A lysine stood in the middle of the binding site, on a helix of the target, offering both a positive charge and a long hydrocarbon stem for a binder to rest against. The target was a SiaC family regulatory phosphoprotein domain-containing protein from Crocinitomicaceae, and the binder was a 63-residue minibinder. Every structure and effect on binding described here came from computational prediction, and none was measured.

Target sequence: MQRLKIDPTASSFFVDLNADTGIFNFQGESRPENAPSFFEPIIAWLITYRNTIEKDKDSHHLKVIFKLDYFNSTSTKYIVDIAKLLKSIDDLPNVNLATEWFYKSIDEDIRDSGNELIDWTGLKIKLIPYD

Starting binder sequence: MTVAEIYDEKIERLLSDFTQAETMRIILRVAKDHGIFISNSSPEYLELFLRLLAEEVEKFKAQ

Folding the sequences together gives this model.
Amino acid sequence: MQRLKIDPTASSFFVDLNADTGIFNFQGESRPENAPSFFEPIIAWLITYRNTIEKDKDSHHLKVIFKLDYFNSTSTKYIVDIAKLLKSIDDLPNVNLATEWFYKSIDEDIRDSGNELIDWTGLKIKLIPYD
Amino acid sequence: MTVAEIYDEKIERLLSDFTQAETMRIILRVAKDHGIFISNSSPEYLELFLRLLAEEVEKFKAQ
């Protein structure tokens, strides 16, 4: 699958979805002026990826990294869908997906957002503080 | 503006007073109860989602 790479802006995440390495990256801030235009290609990529590896007999070891500084309510809707997609990918018998959720040590709101994803989706998330 | 953009603005306005973690919980409750992608951009689904979200917000405020 072709790598999806989106350069960061002041109002939208850095995104790097690399099927060859199995490393998916989301970093920065999200308050995009056009949230559907930003997130829909990301969601479409993940759906296509799931359909592709569902048919693949090989084992896939995936690592997903979230290092989010801020995200608005509209972005939260799409992040929830991304997390549910990642859970559905990890549910495939040939997949082992590990998720890392980085948060600044002082940012309990970002940390607690990661806990909500754990509680409600069952996605395997490691919460990682940094300074 | 697309239909999805219009509904995203309504969602932002509805949730503007909540923290990120509170917003995440409210959206996750709606998503769990209905078991499907909440980013579905069909007008019928977006209207349903917005109504369910408003109901969940009122329950959250009443806690």

That lysine was the target's Lys77. The binder's first helix ran past it and the neighboring Ser73 and Thr74. The second helix stretched across the target from Tyr70 and Asp109 to Trp120, the following loop met Asp81, and the third helix reached back to Lys77. Each variant was built on the best design so far, called the working design, and compared with it.

Introducing Ser41Thr into the binder left its predicted affinity about the same. This loop serine only grazed the target's Glu40, and threonine did likewise, so the extra methyl group apparently had little to act on. The starting sequence remained the working design.

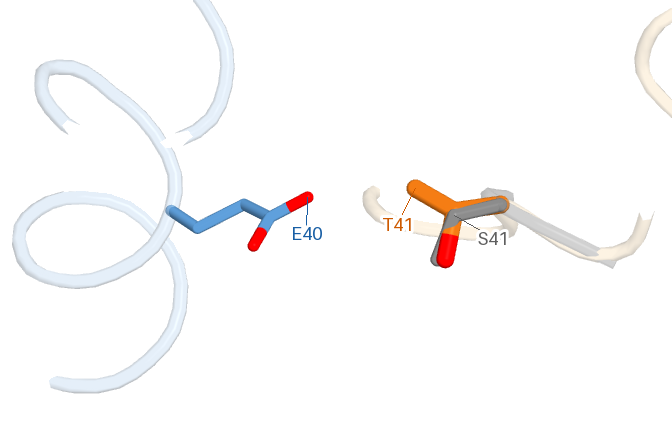
Ser41Thr beside the target's Glu40, with the old side chain in gray, the new one in orange and target residues in blue. These views use one predicted model apiece and draw its polar contacts as dashes; the description keeps to bonds found in a majority of the models.

With Ile11Asp in place, the binder was predicted to bind more tightly. Isoleucine, in the first helix, had packed against the target's Lys77. Aspartate kept that contact and added a salt bridge, which probably explained the gain, since it answered the lysine's charge as well as its shape. Elsewhere, the backbone of the binder's His34 gained a hydrogen bond to the target's Lys84, while the binder's Glu12 drew away from Asn72 and Ser73. Asp11 entered the working design.

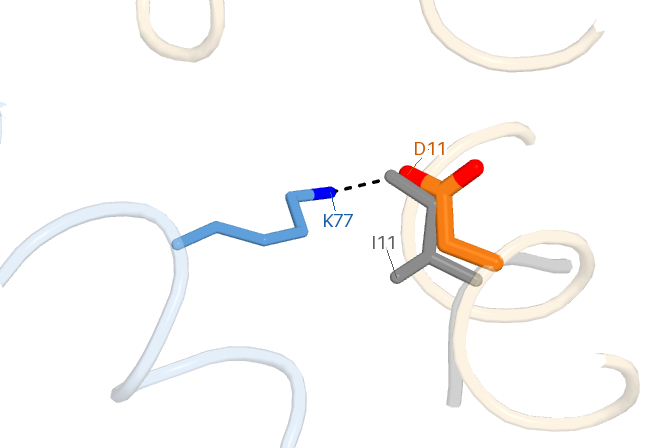
Ile11Asp and the target's Lys77.

Leu15Phe was evaluated next, and its predicted effect on binding was unfavorable. Leucine, one turn further along the first helix, lay against the target's Ser73, and the larger ring found no additional partner. The binder's Glu12 regained contact with Asn72, but its Met24 lost touch with Ser113. A small polar serine may have offered too little surface to reward an aromatic ring. Leu15 stayed.

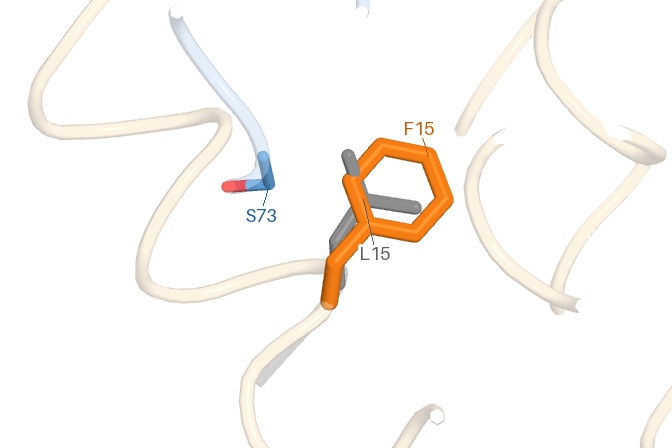
Leu15Phe and the target's Ser73.

For Phe49His, the prediction was much weaker binding. Phenylalanine had reached from the third helix to pack against the target's Lys77, whereas the histidine variant could not be placed on the target with confidence. A smaller, more polar ring might have covered the lysine's stem poorly or unsettled the binder's own packing. The replacement was dropped.

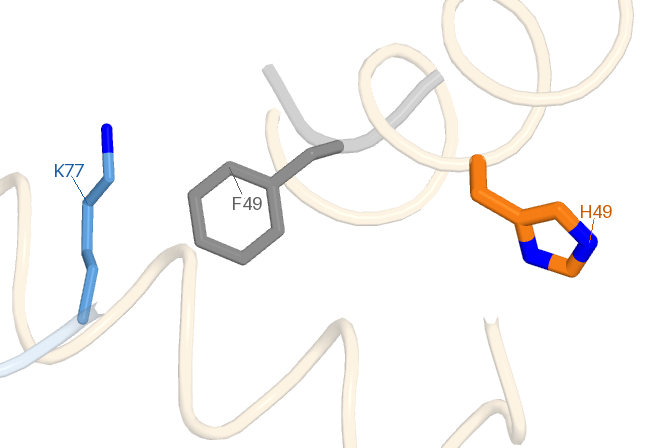
Phe49His laid onto the earlier design's pose, beside the target's Lys77.

Introducing Gln20Phe sharply decreased the predicted affinity. In the second helix, glutamine had packed against the target's Tyr70 and Asp109, hydrogen bonding through its side chain to the backbone of Phe71 and through its own backbone to Asp109. With phenylalanine, no reliable binding arrangement emerged. The ring could not supply the side-chain hydrogen bond, a plausible cause of the loss, and Gln20 was retained.

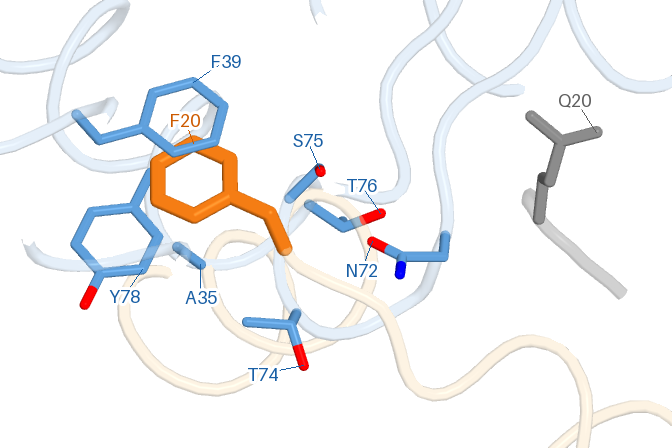
Gln20Phe laid onto the earlier design's pose, near target residues including Asn72, Thr74, Ser75 and Thr76.

Once Ala4Pro, Glu12Asp, Leu15Thr and Ala31Arg were made together, the binder was expected to bind far more loosely. In the first helix, Pro4 lost alanine's contact with the target's Pro36, and Thr15 only brushed Ser73, although Asp12 formed hydrogen bonds to that serine. In the second helix, Ala31 had made a backbone hydrogen bond to the target's Lys84. Arg31 instead packed on Val80 and paired with Asp81, but also brought its positive charge close to Lys77. The salt bridges from the binder's Asp8 and Asp11 to Lys77 both disappeared. Disturbing the charges around the lysine may have outweighed the new bonds, though no single replacement could be blamed. All were discarded.

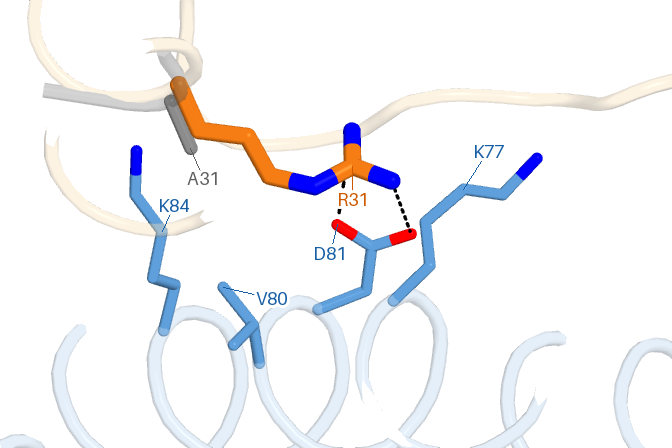
Ala31Arg among the target's Lys77, Val80, Asp81 and Lys84.

The combination of Glu5Asp, Asp11Asn, Ile38Leu and Phe49Pro was judged strongly unfavorable for predicted binding. Beforehand, Glu5 had touched the target's Asn34, Asp11 and Phe49 had both engaged Lys77, and Ile38, in the loop, had lightly brushed Lys77, Val80 and Asp81. The variant had no dependable position on the target. Asparagine removed the charge that paired with the lysine, and proline removed a ring while risking distortion of the third helix. Either could have contributed, and the working design was unchanged.

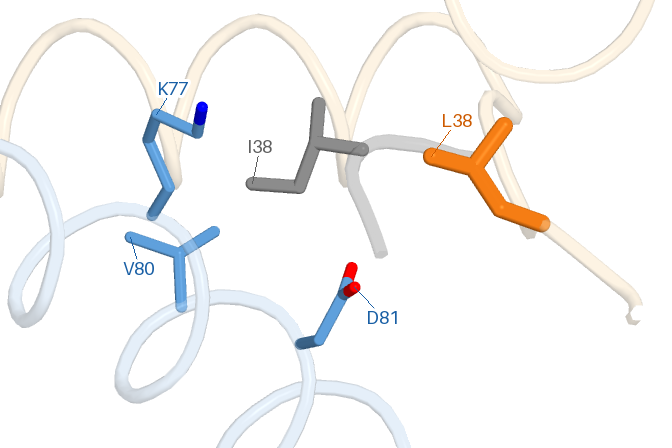
Ile38Leu laid onto the earlier design's pose, with the target's Lys77, Val80 and Asp81.

For Asp11Glu, Leu15Met, Met24Trp and Arg29Tyr together, modelled binding was greatly weakened. Asp11 had paired with the target's Lys77, Leu15 had rested on Ser73, and Arg29 on Trp120. Met24, in the second helix, had nestled among Phe71, Thr76, Ser113, Glu116 and Leu117. No trustworthy complex was obtained after the replacements. A rigid tryptophan might not have fitted where flexible methionine did, but its effect was not separated from the others. None was kept.

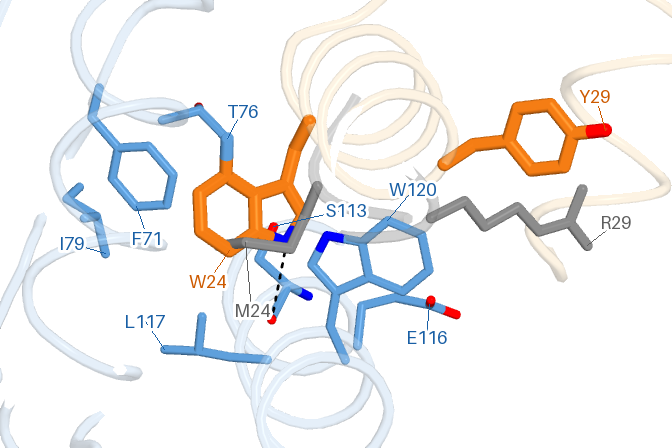
Met24Trp and Arg29Tyr, with target residues including Phe71, Thr76, Leu117 and Trp120.

Introducing Lys32Asn increased the binder's predicted affinity. Lysine, late in the second helix, had simply packed against the target's Trp120. Asparagine preserved that packing and hydrogen bonded both to the backbone of Trp120 and to the target's Lys84. A neutral amide, able to donate and accept hydrogen bonds, seemed better suited to the neighborhood of Lys84 than another positive charge. The binder's His34 lost its bond to Lys84, while its Phe37 gained contacts with Ile43, Asp81 and Leu85. Asn32 joined Asp11 in the working design.

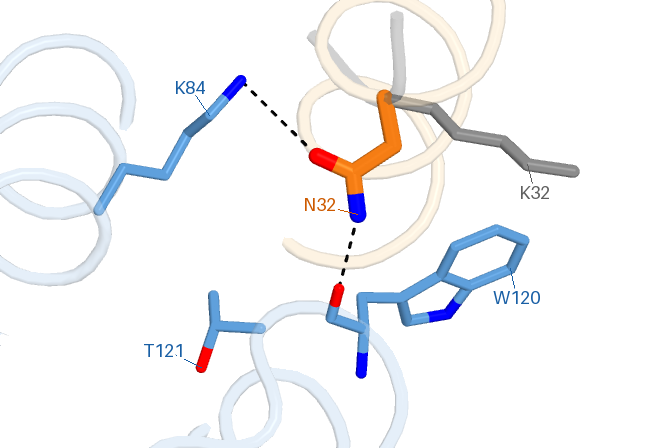
Lys32Asn with the target's Lys84, Trp120 and Thr121.

With Gln20Ala, the binder was predicted to bind far more loosely, and its placement on the target became uncertain. Alanine was too short to reproduce glutamine's packing or its hydrogen bond to the backbone of the target's Phe71. Since a small side chain fared as poorly as a large one, excess bulk could not be the whole explanation at this position. Glutamine stayed.

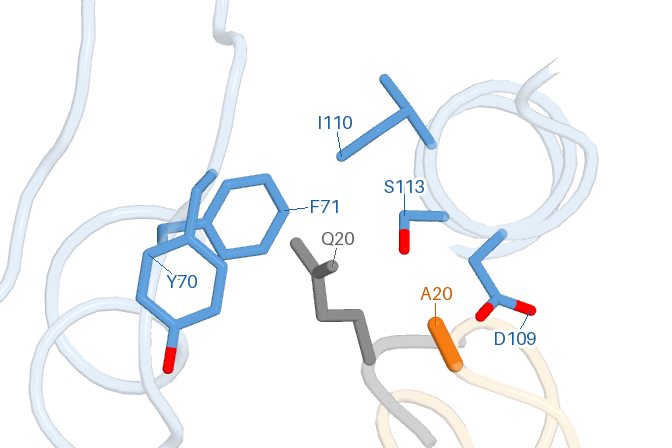
Gln20Ala near the target's Tyr70, Phe71 and Asp109.

Asp11Ser was assessed, and the computed effect on binding was unfavorable. Aspartate had packed against the target's Lys77 and formed a salt bridge with it, whereas the short, neutral serine hardly reached it. New contacts from the binder's Ala31 to Lys84 and Phe37 to Ile47 evidently did not compensate. Polarity alone appeared insufficient here, and Asp11 was retained.

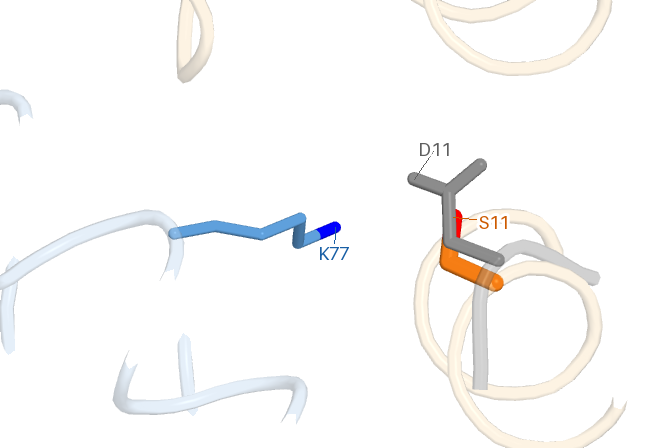
Asp11Ser and the target's Lys77.

For Gln20Val, predicted binding fell steeply, and no convincing complex was found. Valine, branched and nonpolar, had no means of hydrogen bonding through its side chain to the target's Phe71. It shared that deficiency with phenylalanine and alanine, suggesting that glutamine's reach and amide tip were what mattered. The working design kept Gln20.

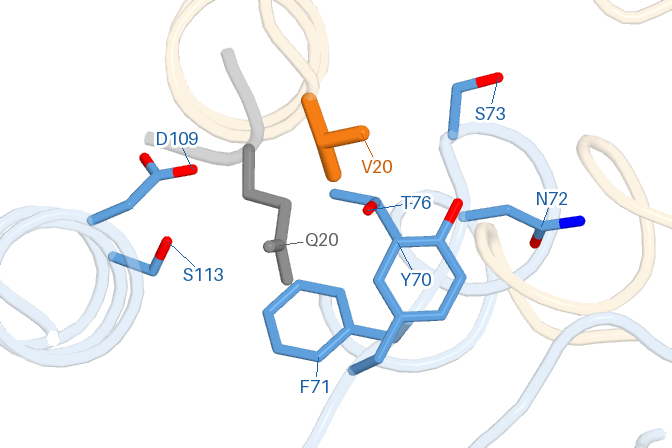
Gln20Val laid onto the earlier design's pose, near target residues including Tyr70, Phe71 and Asp109.

Introducing Leu28Tyr greatly decreased the predicted affinity. From the second helix, leucine had fitted among the target's Val80, Glu116, Leu117 and Trp120, a largely hydrophobic patch. The tyrosine variant could not be positioned reliably. Its longer, rigid ring and polar hydroxyl probably suited that space poorly, and the replacement was rejected.

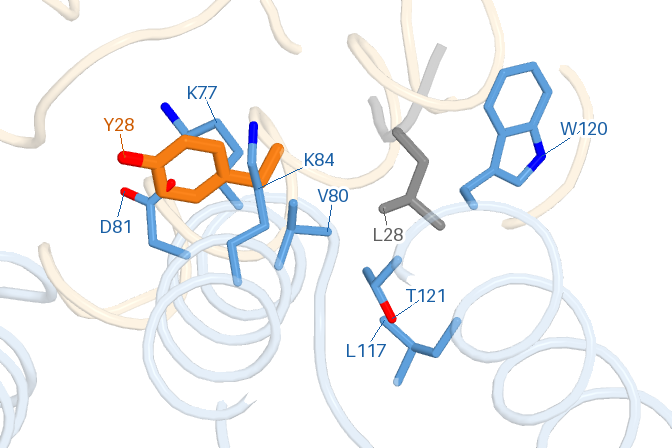
Leu28Tyr laid onto the earlier design's pose, with target residues including Val80, Leu117 and Trp120.

When Leu15Phe was made in the working design that now carried Asn32, the binder was again expected to bind more loosely. Like leucine, the ring touched only the target's Ser73. The first helix gained hydrogen bonds to Asn34, Asn72 and Thr74, but the binder's Phe49 lost contact with Lys77. In both backgrounds, the ring seemed to shift other contacts without adding any of its own. Leucine remained.

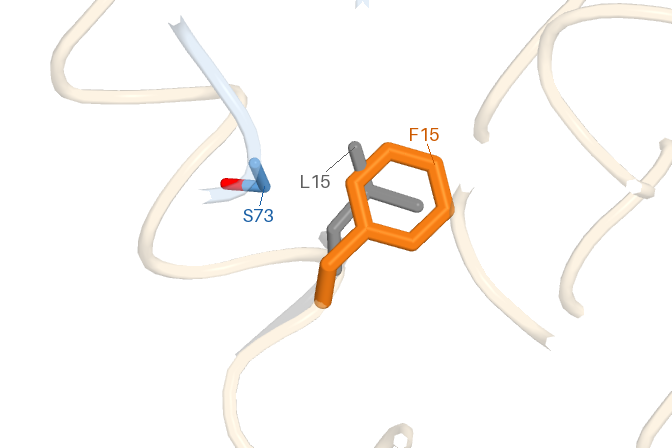
Leu15Phe beside the target's Ser73.

Asp8Phe, Arg29Lys, Ala31Ser and Ile38Ala were evaluated together, and the predicted effect was favorable. In the first helix, Asp8 had touched the target's Thr74, formed a salt bridge with Lys77 and hydrogen bonded to Tyr78. Phe8 exchanged those polar bonds for packing across Pro36, Thr74, Lys77 and Tyr78, surfaces well suited to a ring, while Asp11 still paired with the lysine. Lys29 rested on Trp120 as arginine had. Ser31 hydrogen bonded to Lys84, which alanine had only grazed.

In the loop, Ala38 gave up isoleucine's packing on the target's Val80 and Asp81 but kept the contact with Lys77 and the backbone hydrogen bond to Asp81. Nearby, the binder's Phe37 and Ser39 gained contacts with Lys84 and Lys77, respectively, and Ser41 bonded to Glu40. The binder's Ala4, Glu5 and Phe37 lost contact with Pro36, Asn34 and Ile43, respectively. The improvement belonged to the whole set, and all four replacements entered the working design.

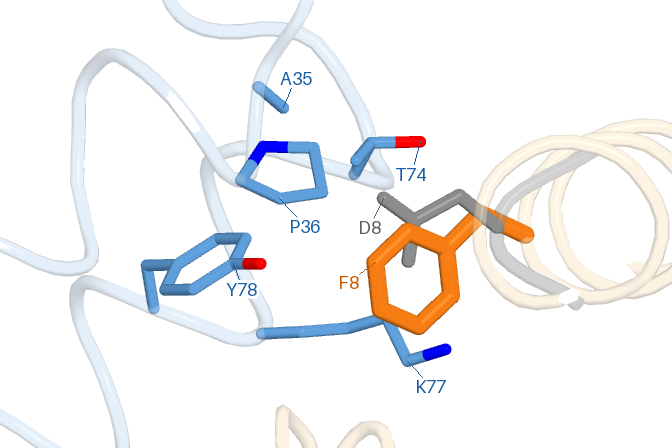
Asp8Phe with the target's Ala35, Pro36, Thr74, Lys77 and Tyr78.

For Phe37Ile, predicted binding was essentially unchanged. The loop phenylalanine had packed against the target's Asp81 and Lys84, while isoleucine only skimmed Asp81, and the binder's Ile27 also lost contact with Val80. Those losses did not explain the neutral result, though the ring's contacts may simply have contributed little. The working design kept Phe37.

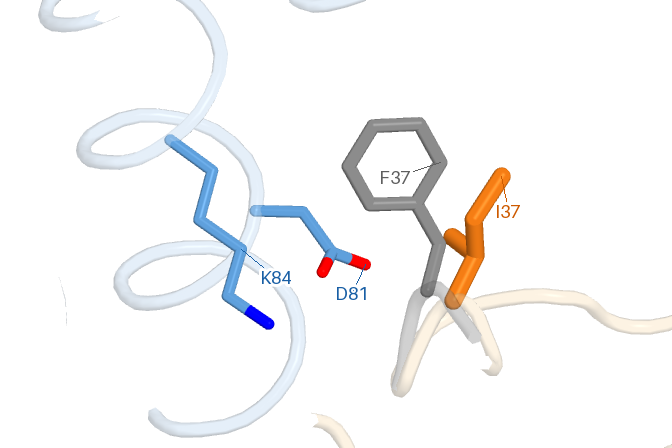
Phe37Ile with the target's Asp81 and Lys84.

Introducing Ala38Asp markedly decreased the predicted affinity. Alanine had packed against the target's Lys77 while its backbone hydrogen bonded to Asp81. Aspartate did neither and barely reached Asp81. The binder's Ser39 also lost contact with Lys77, and its Met24 with Ser113. Repulsion between the two carboxylates may have displaced the loop, so an acid near Lys77 was not automatically helpful. Ala38 stayed.

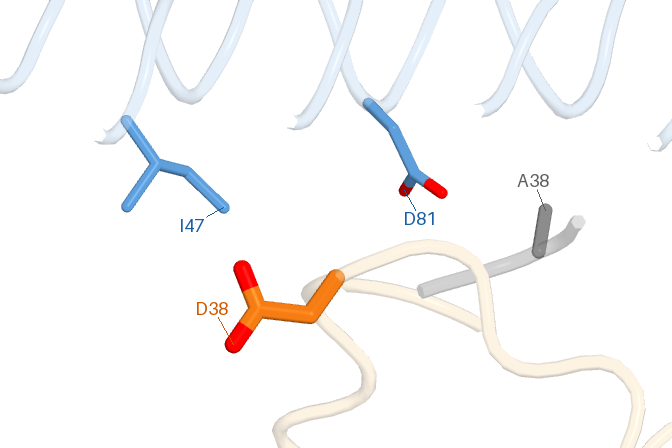
Ala38Asp near the target's Ile47 and Asp81, with the old binder laid onto the new pose.

The best design overall therefore carried Asp8Phe, Ile11Asp, Arg29Lys, Ala31Ser, Lys32Asn and Ile38Ala. It was predicted to bind far better than the starting binder, with a confidently modelled interface.

Final binder sequence: MTVAEIYFEKDERLLSDFTQAETMRIILKVSNDHGIFASNSSPEYLELFLRLLAEEVEKFKAQ

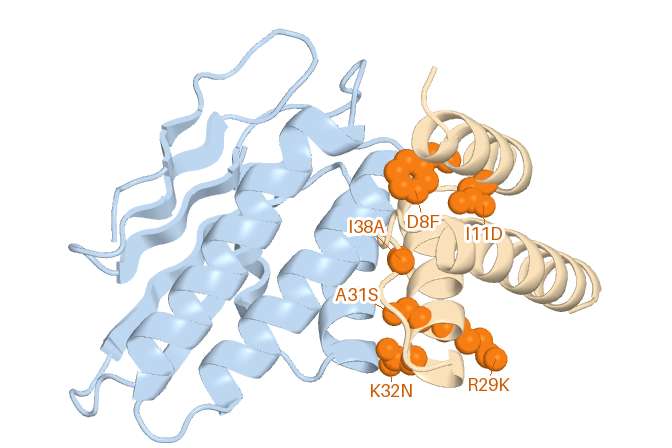
The whole final complex, with the target in pale blue, the binder in pale orange and side chains that differ from the start as orange spheres.

Taken together, the predictions favored surrounding the target's Lys77 with an aspartate at binder position 11 for its charge and a phenylalanine at 49 for its stem. Along the second helix, they favored glutamine at 20 to reach the backbone of Phe71, leucine at 28 for the patch formed by Val80, Leu117 and Trp120, and asparagine at 32 to link Lys84 with Trp120. Met24 and Ile27 supplied further packing, though neither was tested alone. Phenylalanine at 8, serine at 31 and alanine at 38 were supported only as part of a group. The loop met Asp81 through hydrogen bonds from positions 38 and 39, while 37 and 41 tolerated the replacements tried.

The predictions argued against aromatic bulk at binder positions 15 and 28, a nonpolar replacement for Gln20, histidine at 49, loss of the charge at 11, and an acid at 38 beside the target's Asp81.